Biochemist: The target is a PABS domain-containing protein from Anisakis simplex, possibly just one domain of it: MDITVAERDPVVKDIAKKWFGVKENNRYRIFIKDGVTVLKERMQQNQNFDVVILDSCYFGYEDAICCPTKPYLDESNIRLIRDTLSPNGIMAANMYALRDHDESFKTVINAYKNVFETCLVLDVMLEANKILVCYKRKIEHEDKEKEKIDKAIENIKVQFSLDFWDKY

The starting design is a 64-residue minibinder: GFSLEIAAVLMAQLHTLERRIARLARARRERGGDDDDDDDDRIRELRRDAMKLFRPLAELFRSS

Here is the predicted structure of the unmutated complex.
């Protein structure tokens, strides 16, 4: 599994390296860059990701949708994400809204479903956040697939004693 | 199975906790760094919780 992380906040990168012992290597890299810039650079190199994790948030209170930020609601950028994925790759986006939750989440979901063949919503995040997982392939029984994924995550929470998950 | 989906969720949670730590640390520095032991306790708790995510991630990367 090859992981590249684009992080705009240098304090977050410093925390990952200093406090958690994260080490960069040929398979795990952290760049202080805008995520769209990283995607464009990867496309110029004809290299694909197996997983793109979008966790771009802004809490300025002007917008109902905090995560993802406005650039990642633009169809051209969503297509850029899809085009950087390997055929069996996935995109996972953190979704969070300050207000108008149902309408806000629908806006994000519809923008991504317009580009990706299938998107599932996972409710297993901390707090009121949700994870949108999008695929380049059709999934026949979406509700059953979601249930299987949710169960697999719950099993991980139990197996590794991740009790803190519910307190945030 | 669902290794990619599980990895994505665990990585997103780790990033969420790291961002919360970064926000608390930044706010403390802007206040001069000495005014509230509660912030230090919050950061330590967040760090301990975030550290718990590394083992399941390591298992997923080893099996993939």
């Amino acid at each position: 599994m090859d992981i590249t992380v684009a992080e705009r906040d240098p304090v977050v990168k410093d925390i990952a390296k200093k406090w958690f012992g994260v080490k960069e290597n040929n398979r795990y890299r952290i760049f202080i860059k805008d995520g769209v810039t990283v995607l464009k650079e990867r496309m110029q190199q004809n290299q694909n990701f197996d997983v793109v994790i979008l966790d771009s948030c802004y809490f300025g209170y002007e917008d109902a949708i905090c995560c993802p930020t406005k650039p990642y609601l633009d169809e051209s950028n969503i297509r850029l994400i899809r085009d950087t994925l390997s055929p069996n790759g996935i995109m996972a986006a953190n979704m969070y809204a300050l207000r108008d939750h149902d309408e806000s989440f629908k806006t994000v979901i519809n923008a991504y479903k317009n580009v990706f063949e299938t998107c599932l919503v996972l409710d297993v995040m901390l707090e009121a956040n949700k994870i949108l997982v999008c695929y380049k392939r059709k999934i026949e029984h979406e509700d059953k697939e979601k249930e299987k994924i949710d169960k697999a995550i719950e099993n991980i929470k139990v197996q590794f004693s991740l009790d803190f998950w519910d307190k945030y | 199975g669902f290794s990619l989906e599980i990895a994505a969720v665990l990585m997103a949670q780790l990033h969420t906790l790291e961002r919360r730590i970064a926000r608390l640390a930044r706010a403390r520095r802007e206040r001069g760094g000495d005014d509230d032991d509660d912030d230090d306790d919050r950061i330590r708790e967040l760090r301990r919780d975030a550290m718990k995510l590394f083992r399941p991630l390591a298992e997923l990367f080893r099996s993939s």

How does it sit?

Structural biologist: The binder's first helix lies along hydrophobic target residues, including Ile53, Ile156 and Trp165. Its second meets the target's Trp19, Phe20, Phe160, Phe164 and Tyr168. All structures and binding changes here are computed, not measured.

Biochemist: Would you expect M51A to loosen the binder's hold?

Structural biologist: No, the predicted hold tightens. Met51, in the second helix, rests against target Phe20, whereas alanine only grazes target Trp19. Less bulk may let the helix settle, since binder Phe54 now reaches Trp19, although binder His15 loses its hydrogen bonds to target Glu7 and Asp55. This variant becomes the template, the design that further mutations build on.

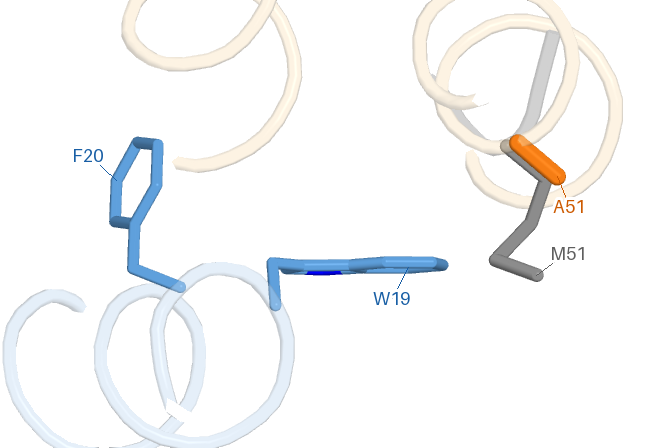
M51A near target Trp19 and Phe20, with the old side chain gray, the new one orange and target residues blue. Throughout, dashed lines are the polar contacts of just the one model drawn; the text goes by what most predictions agree on, which may be fewer bonds.

Biochemist: Is H15F harmful or helpful?

Structural biologist: Very harmful, the prediction says. His15, in the first helix, touches target Ile32, while phenylalanine contacts Ile53 instead. A larger, nonpolar ring may suit the neighbourhood of target Asp55 poorly.

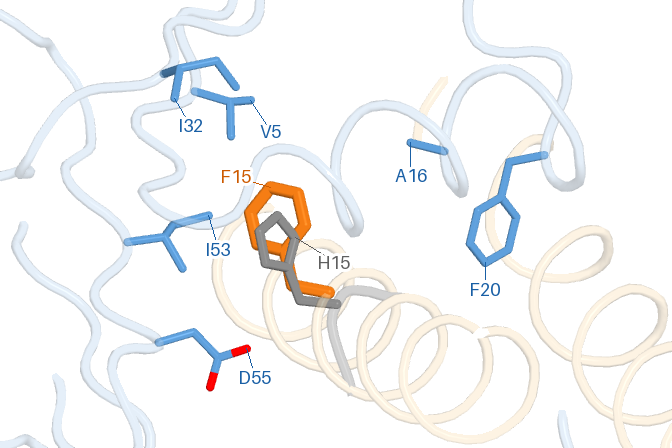
H15F with target Ile32, Ile53 and Asp55.

Biochemist: Does H15L favour or disfavour binding?

Structural biologist: It strongly disfavours predicted binding. Leucine trades target Ile32 for Ile53 and Asp55, placing a greasy group against a carboxylate. Ring size alone therefore seems not to be the problem.

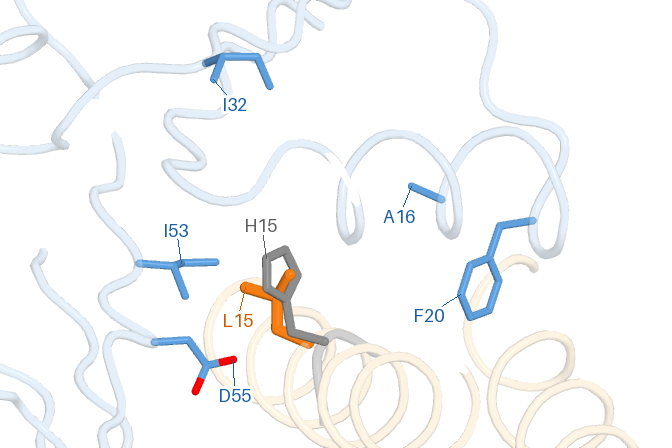
H15L with target Ile32, Ile53 and Asp55.

Biochemist: Is the interaction likely to be reinforced by M11G+A51M+K52E+E59R?

Structural biologist: No, likely badly undermined, with no reliable placement predicted. In the template, binder Met11 contacts target Phe20, Ile30 and Ile53, while Lys52 and Glu59 lean on target Phe164 and Phe160. Glycine removes packing and tends to destabilise helices, but the charge reversals and restored Met51 could share the blame.

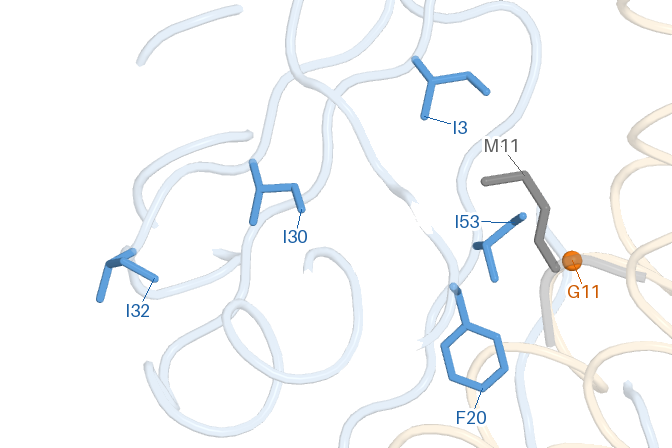
M11G with target Phe20, Ile30 and Ile53.

Biochemist: Could L14V+R20M+D49V+E59V cost the binder some grip?

Structural biologist: Yes, the predicted grip loosens drastically, leaving the pose uncertain. The mutations remove salt bridges from binder Arg20 to target Glu127 and from binder Asp49 to target Lys167, plus Asp49's hydrogen bond to target Tyr168. Three valines, poor helix formers, may add to the damage.

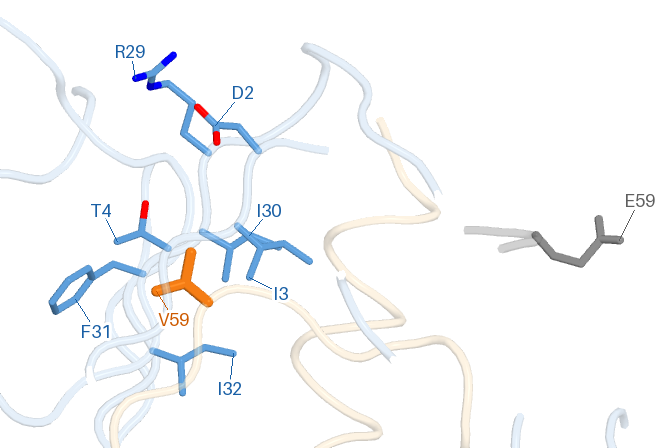
E59V, laid onto the template's pose, with target Ile3, Arg29 and Ile30.

Biochemist: Would you expect Q13S to loosen the hold?

Structural biologist: Yes, in the model it loosens. Gln13, in the first helix, spans target Leu126 and Trp165. Serine keeps only Trp165, suggesting that this position needs reach.

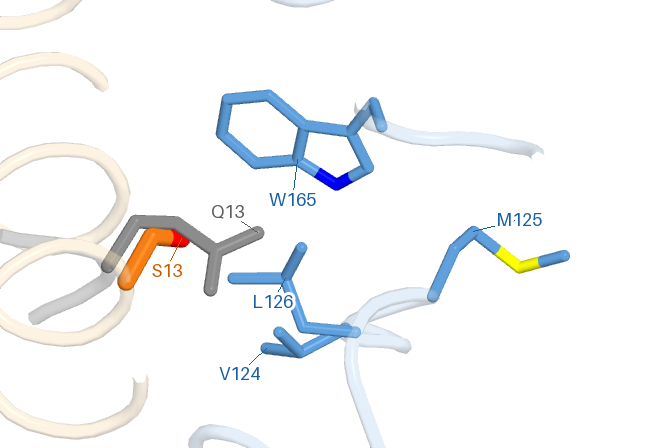
Q13S with target Leu126 and Trp165.

Biochemist: Is H15E harmful or helpful?

Structural biologist: Very harmful, apparently: no dependable pose is predicted. Replacing the histidine beside target Ile32 with glutamate would put negative charge near target Asp55, so repulsion is plausible.

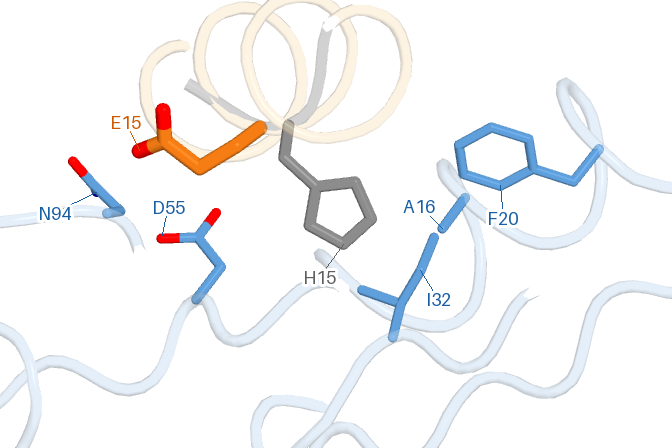
H15E, laid onto the template's pose, with target Ile32 and Asp55.

Biochemist: Comment on whether F61V favours or disfavours binding.

Structural biologist: It does neither in the prediction. Phe61, late in the second helix, touches target Met1 and Tyr28, and valine makes no lasting contact. Binder Leu4 and Ala7 pick up Met1, perhaps compensating. The template keeps Phe61.

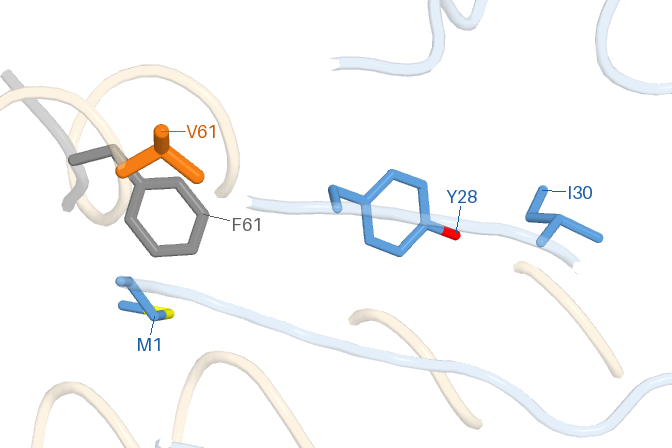
F61V with target Met1, Tyr28 and Ile30.

Biochemist: Is A22P likely to reinforce the interaction?

Structural biologist: No, it likely undermines it severely, and the model cannot place the binder with confidence. Ala22 sits against target Val12. Proline lacks the backbone hydrogen a helix needs and probably distorts the first helix.

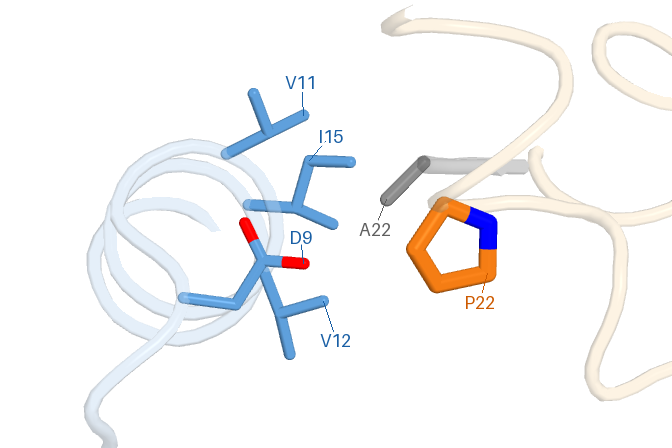
A22P, laid onto the template's pose, with target Val11, Val12 and Ile15.

Biochemist: Could Q13K cost some grip?

Structural biologist: No, the predicted grip tightens. Lysine keeps glutamine's contact with target Trp165, swaps Leu126 for Met125, and adds a hydrogen bond to the Trp165 backbone. A long chain with a donor at its tip seems to suit this spot. Binder His15 also regains its bonds to target Glu7 and Asp55, though binder Arg20 loses its salt bridge. This is the new template.

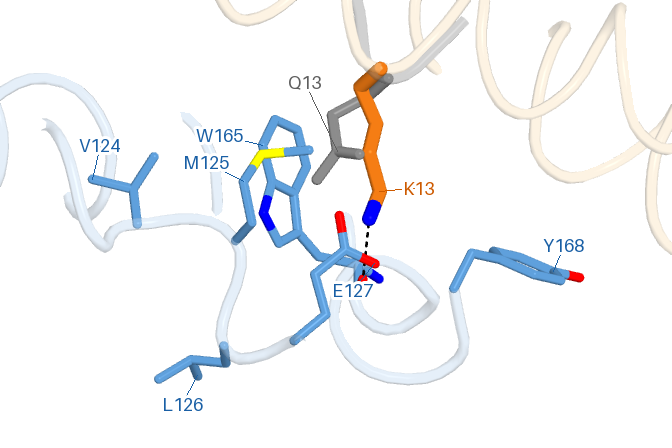
Q13K with target Met125, Leu126 and Trp165.

Biochemist: Would you expect H15Y to loosen the hold?

Structural biologist: Yes, the modelled hold loosens. Tyrosine merely brushes target Val5 and Asp55, giving up histidine's two hydrogen bonds and its contact with target Ile32. Histidine's compact, polar ring seems to fit this acidic spot better than any of the four replacements.

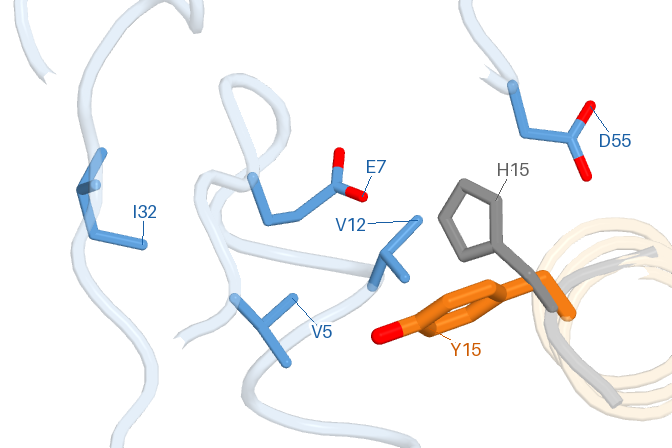
H15Y with target Val5, Glu7, Ile32 and Asp55.

Biochemist: Is L10F+R19E+K52F+F61L harmful or helpful?

Structural biologist: Very harmful by prediction, with no trustworthy pose. Binder Arg19 pairs with target Asp55, so glutamate could turn attraction into repulsion. Phenylalanine might also crowd the place where binder Leu10 meets target Ile156 and Trp165. With the contacts of binder Lys52 and Phe61 also at stake, no single cause can be assigned.

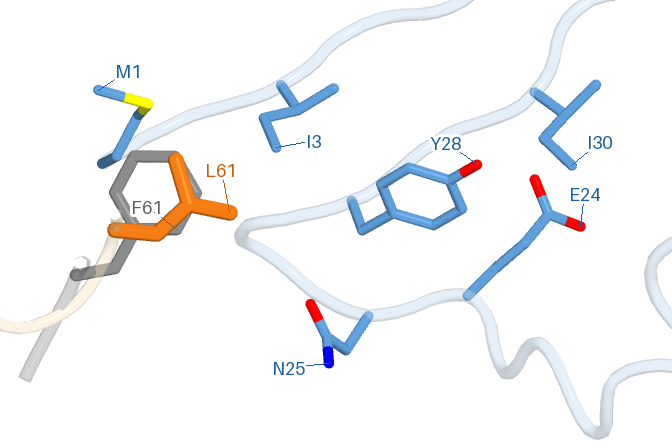
F61L with target Met1, Tyr28 and Ile30.

Biochemist: Does T16Y favour or disfavour binding?

Structural biologist: Neither, as modelled. Thr16, in the first helix, hardly reaches target Asp55, while tyrosine lies against target Met125 and Tyr168 and hydrogen-bonds to Glu127. Binder Lys13 loses Met125, however, so the gains may be offset. The template stays.

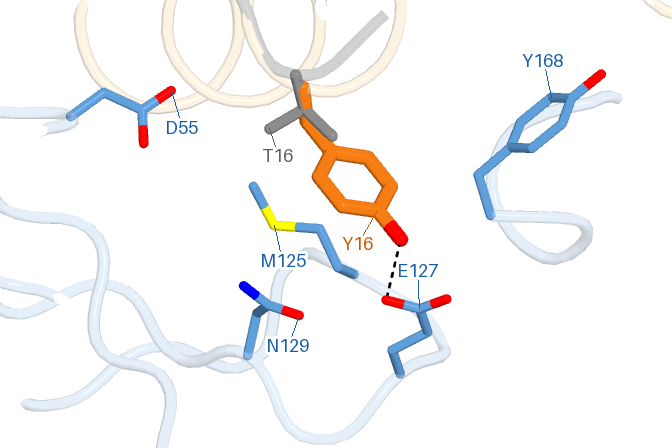
T16Y with target Met125, Glu127 and Tyr168.

Biochemist: Is the interaction likely to be reinforced by A12M+T16Y+I21M+F54R?

Structural biologist: Yes, it is predicted to be reinforced. Binder Ala12 only skims target Ile53 and Ile131, whereas methionine nestles against both, along with Ala92, Ala93 and Asn94, apparently filling spare room. Binder Tyr16 contacts target Tyr168 and hydrogen-bonds to its backbone. Binder Met21 keeps target Ile15 and adds Phe20. Binder Arg54 exchanges phenylalanine's contacts with target Trp19 and Val22 for a hydrogen bond to the Phe20 backbone.

T16Y alone is neutral, so the gain presumably needs at least one of the others, but none is isolated. All four enter the template.

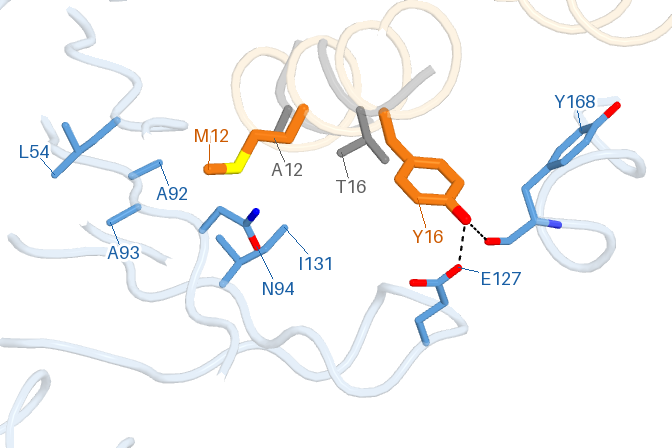
A12M and T16Y with target Ala92, Asn94, Ile131 and Tyr168.

Biochemist: Could E5D+K13R+L17A+R26K cost some grip?

Structural biologist: Yes, the predicted grip loosens greatly. Binder Asp5 keeps the hydrogen bond to target Tyr135, but loses Ile90 and sits near the like-charged Glu145. Neighbouring binder Phe2 loses its contacts with target Glu145, Lys148 and Ile149, and binder Ala17 scarcely reaches target Tyr168, which leucine covers. These losses may outweigh the extra backbone bond from binder Arg13 to target Phe164. Binder Lys26 preserves the salt bridge to target Asp9.

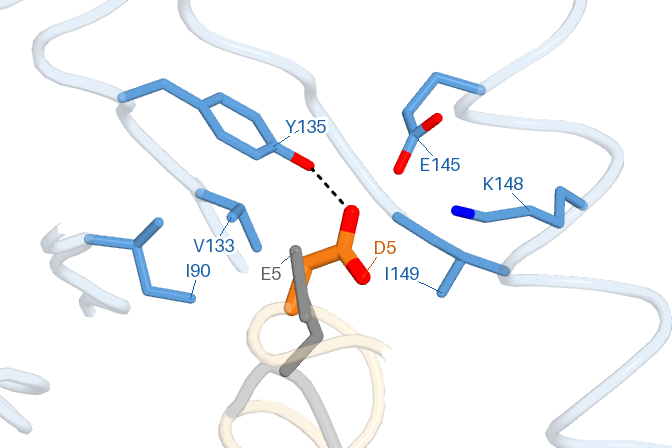
E5D with target Ile90, Tyr135, Glu145 and Ile149.

Biochemist: Would you expect E18I to loosen the hold?

Structural biologist: No, the predicted hold is about unchanged. Binder Glu18 already rests on target Ala16 and Phe20, and isoleucine adds Val12 and Ile15. The contacts don't explain why this brings no gain. Glu18 stays.

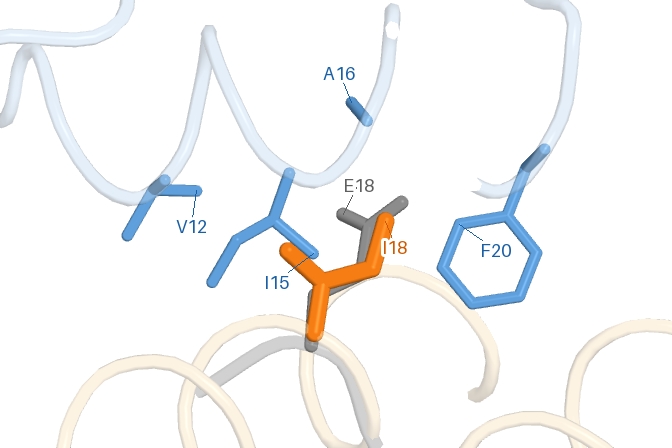
E18I with target Val12, Ile15, Ala16 and Phe20.

Biochemist: Is A8F+R26I+E45K+E59A harmful or helpful?

Structural biologist: Very harmful, according to the model. Binder Phe8 presses on target Ile53, Ala92, Ala93 and Ile131, far more contact than alanine makes, but it may compete with binder Met12 there. Binder Ile26 forfeits the salt bridge to target Asp9, Lys45 replaces a bridge to target Lys167 with like charges, and Ala59 nearly lets go of target Phe160. Any of these could contribute.

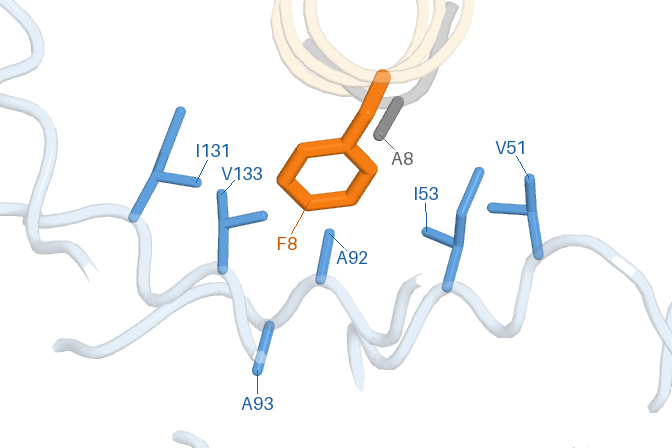
A8F with target Ile53, Ala92, Ala93 and Ile131.

Biochemist: Which design is best overall?

Structural biologist: The template carrying A12M+Q13K+T16Y+I21M+M51A+F54R. Its predicted binding is far better than the starting design's, and its interface is modelled with confidence: GFSLEIAAVLMMKLHYLERRMARLARARRERGGDDDDDDDDRIRELRRDAAKLRRPLAELFRSS

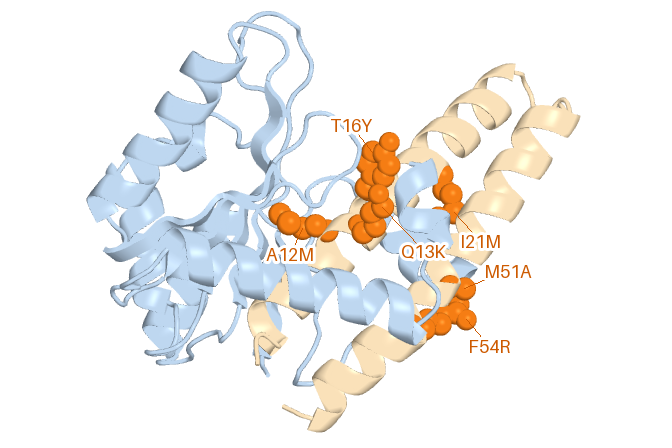
The final complex, with the target pale blue, the binder pale orange and side chains that differ from the start as orange spheres.

Biochemist: What does this target want from a binder?

Structural biologist: The predictions favour a first helix with a hydrophobic face: binder Phe2, Leu4, Ile6, Val9, Leu10, Met11, Met12 and Leu17 cover target residues including Ile53, Ile131, Ile149, Ile156, Trp165 and Tyr168. They favour lysine at binder position 13, reaching the target backbone, histidine at 15 and small alanine at 51. Met12, Tyr16, Met21 and Arg54 are supported only as a group.

The best design also matches charges, with binder Arg19 and Arg26 facing target Asp55 and Asp9, and binder Glu45 and Asp49 facing target Lys167, though these pairs are never varied alone. Binder positions 18 and 61 each tolerate the one replacement tried alone.

The predictions argue against proline at 22, a short side chain at 13, replacing His15, and combinations that break salt bridges or bring like charges together. Extra contacts alone do not guarantee better predicted binding.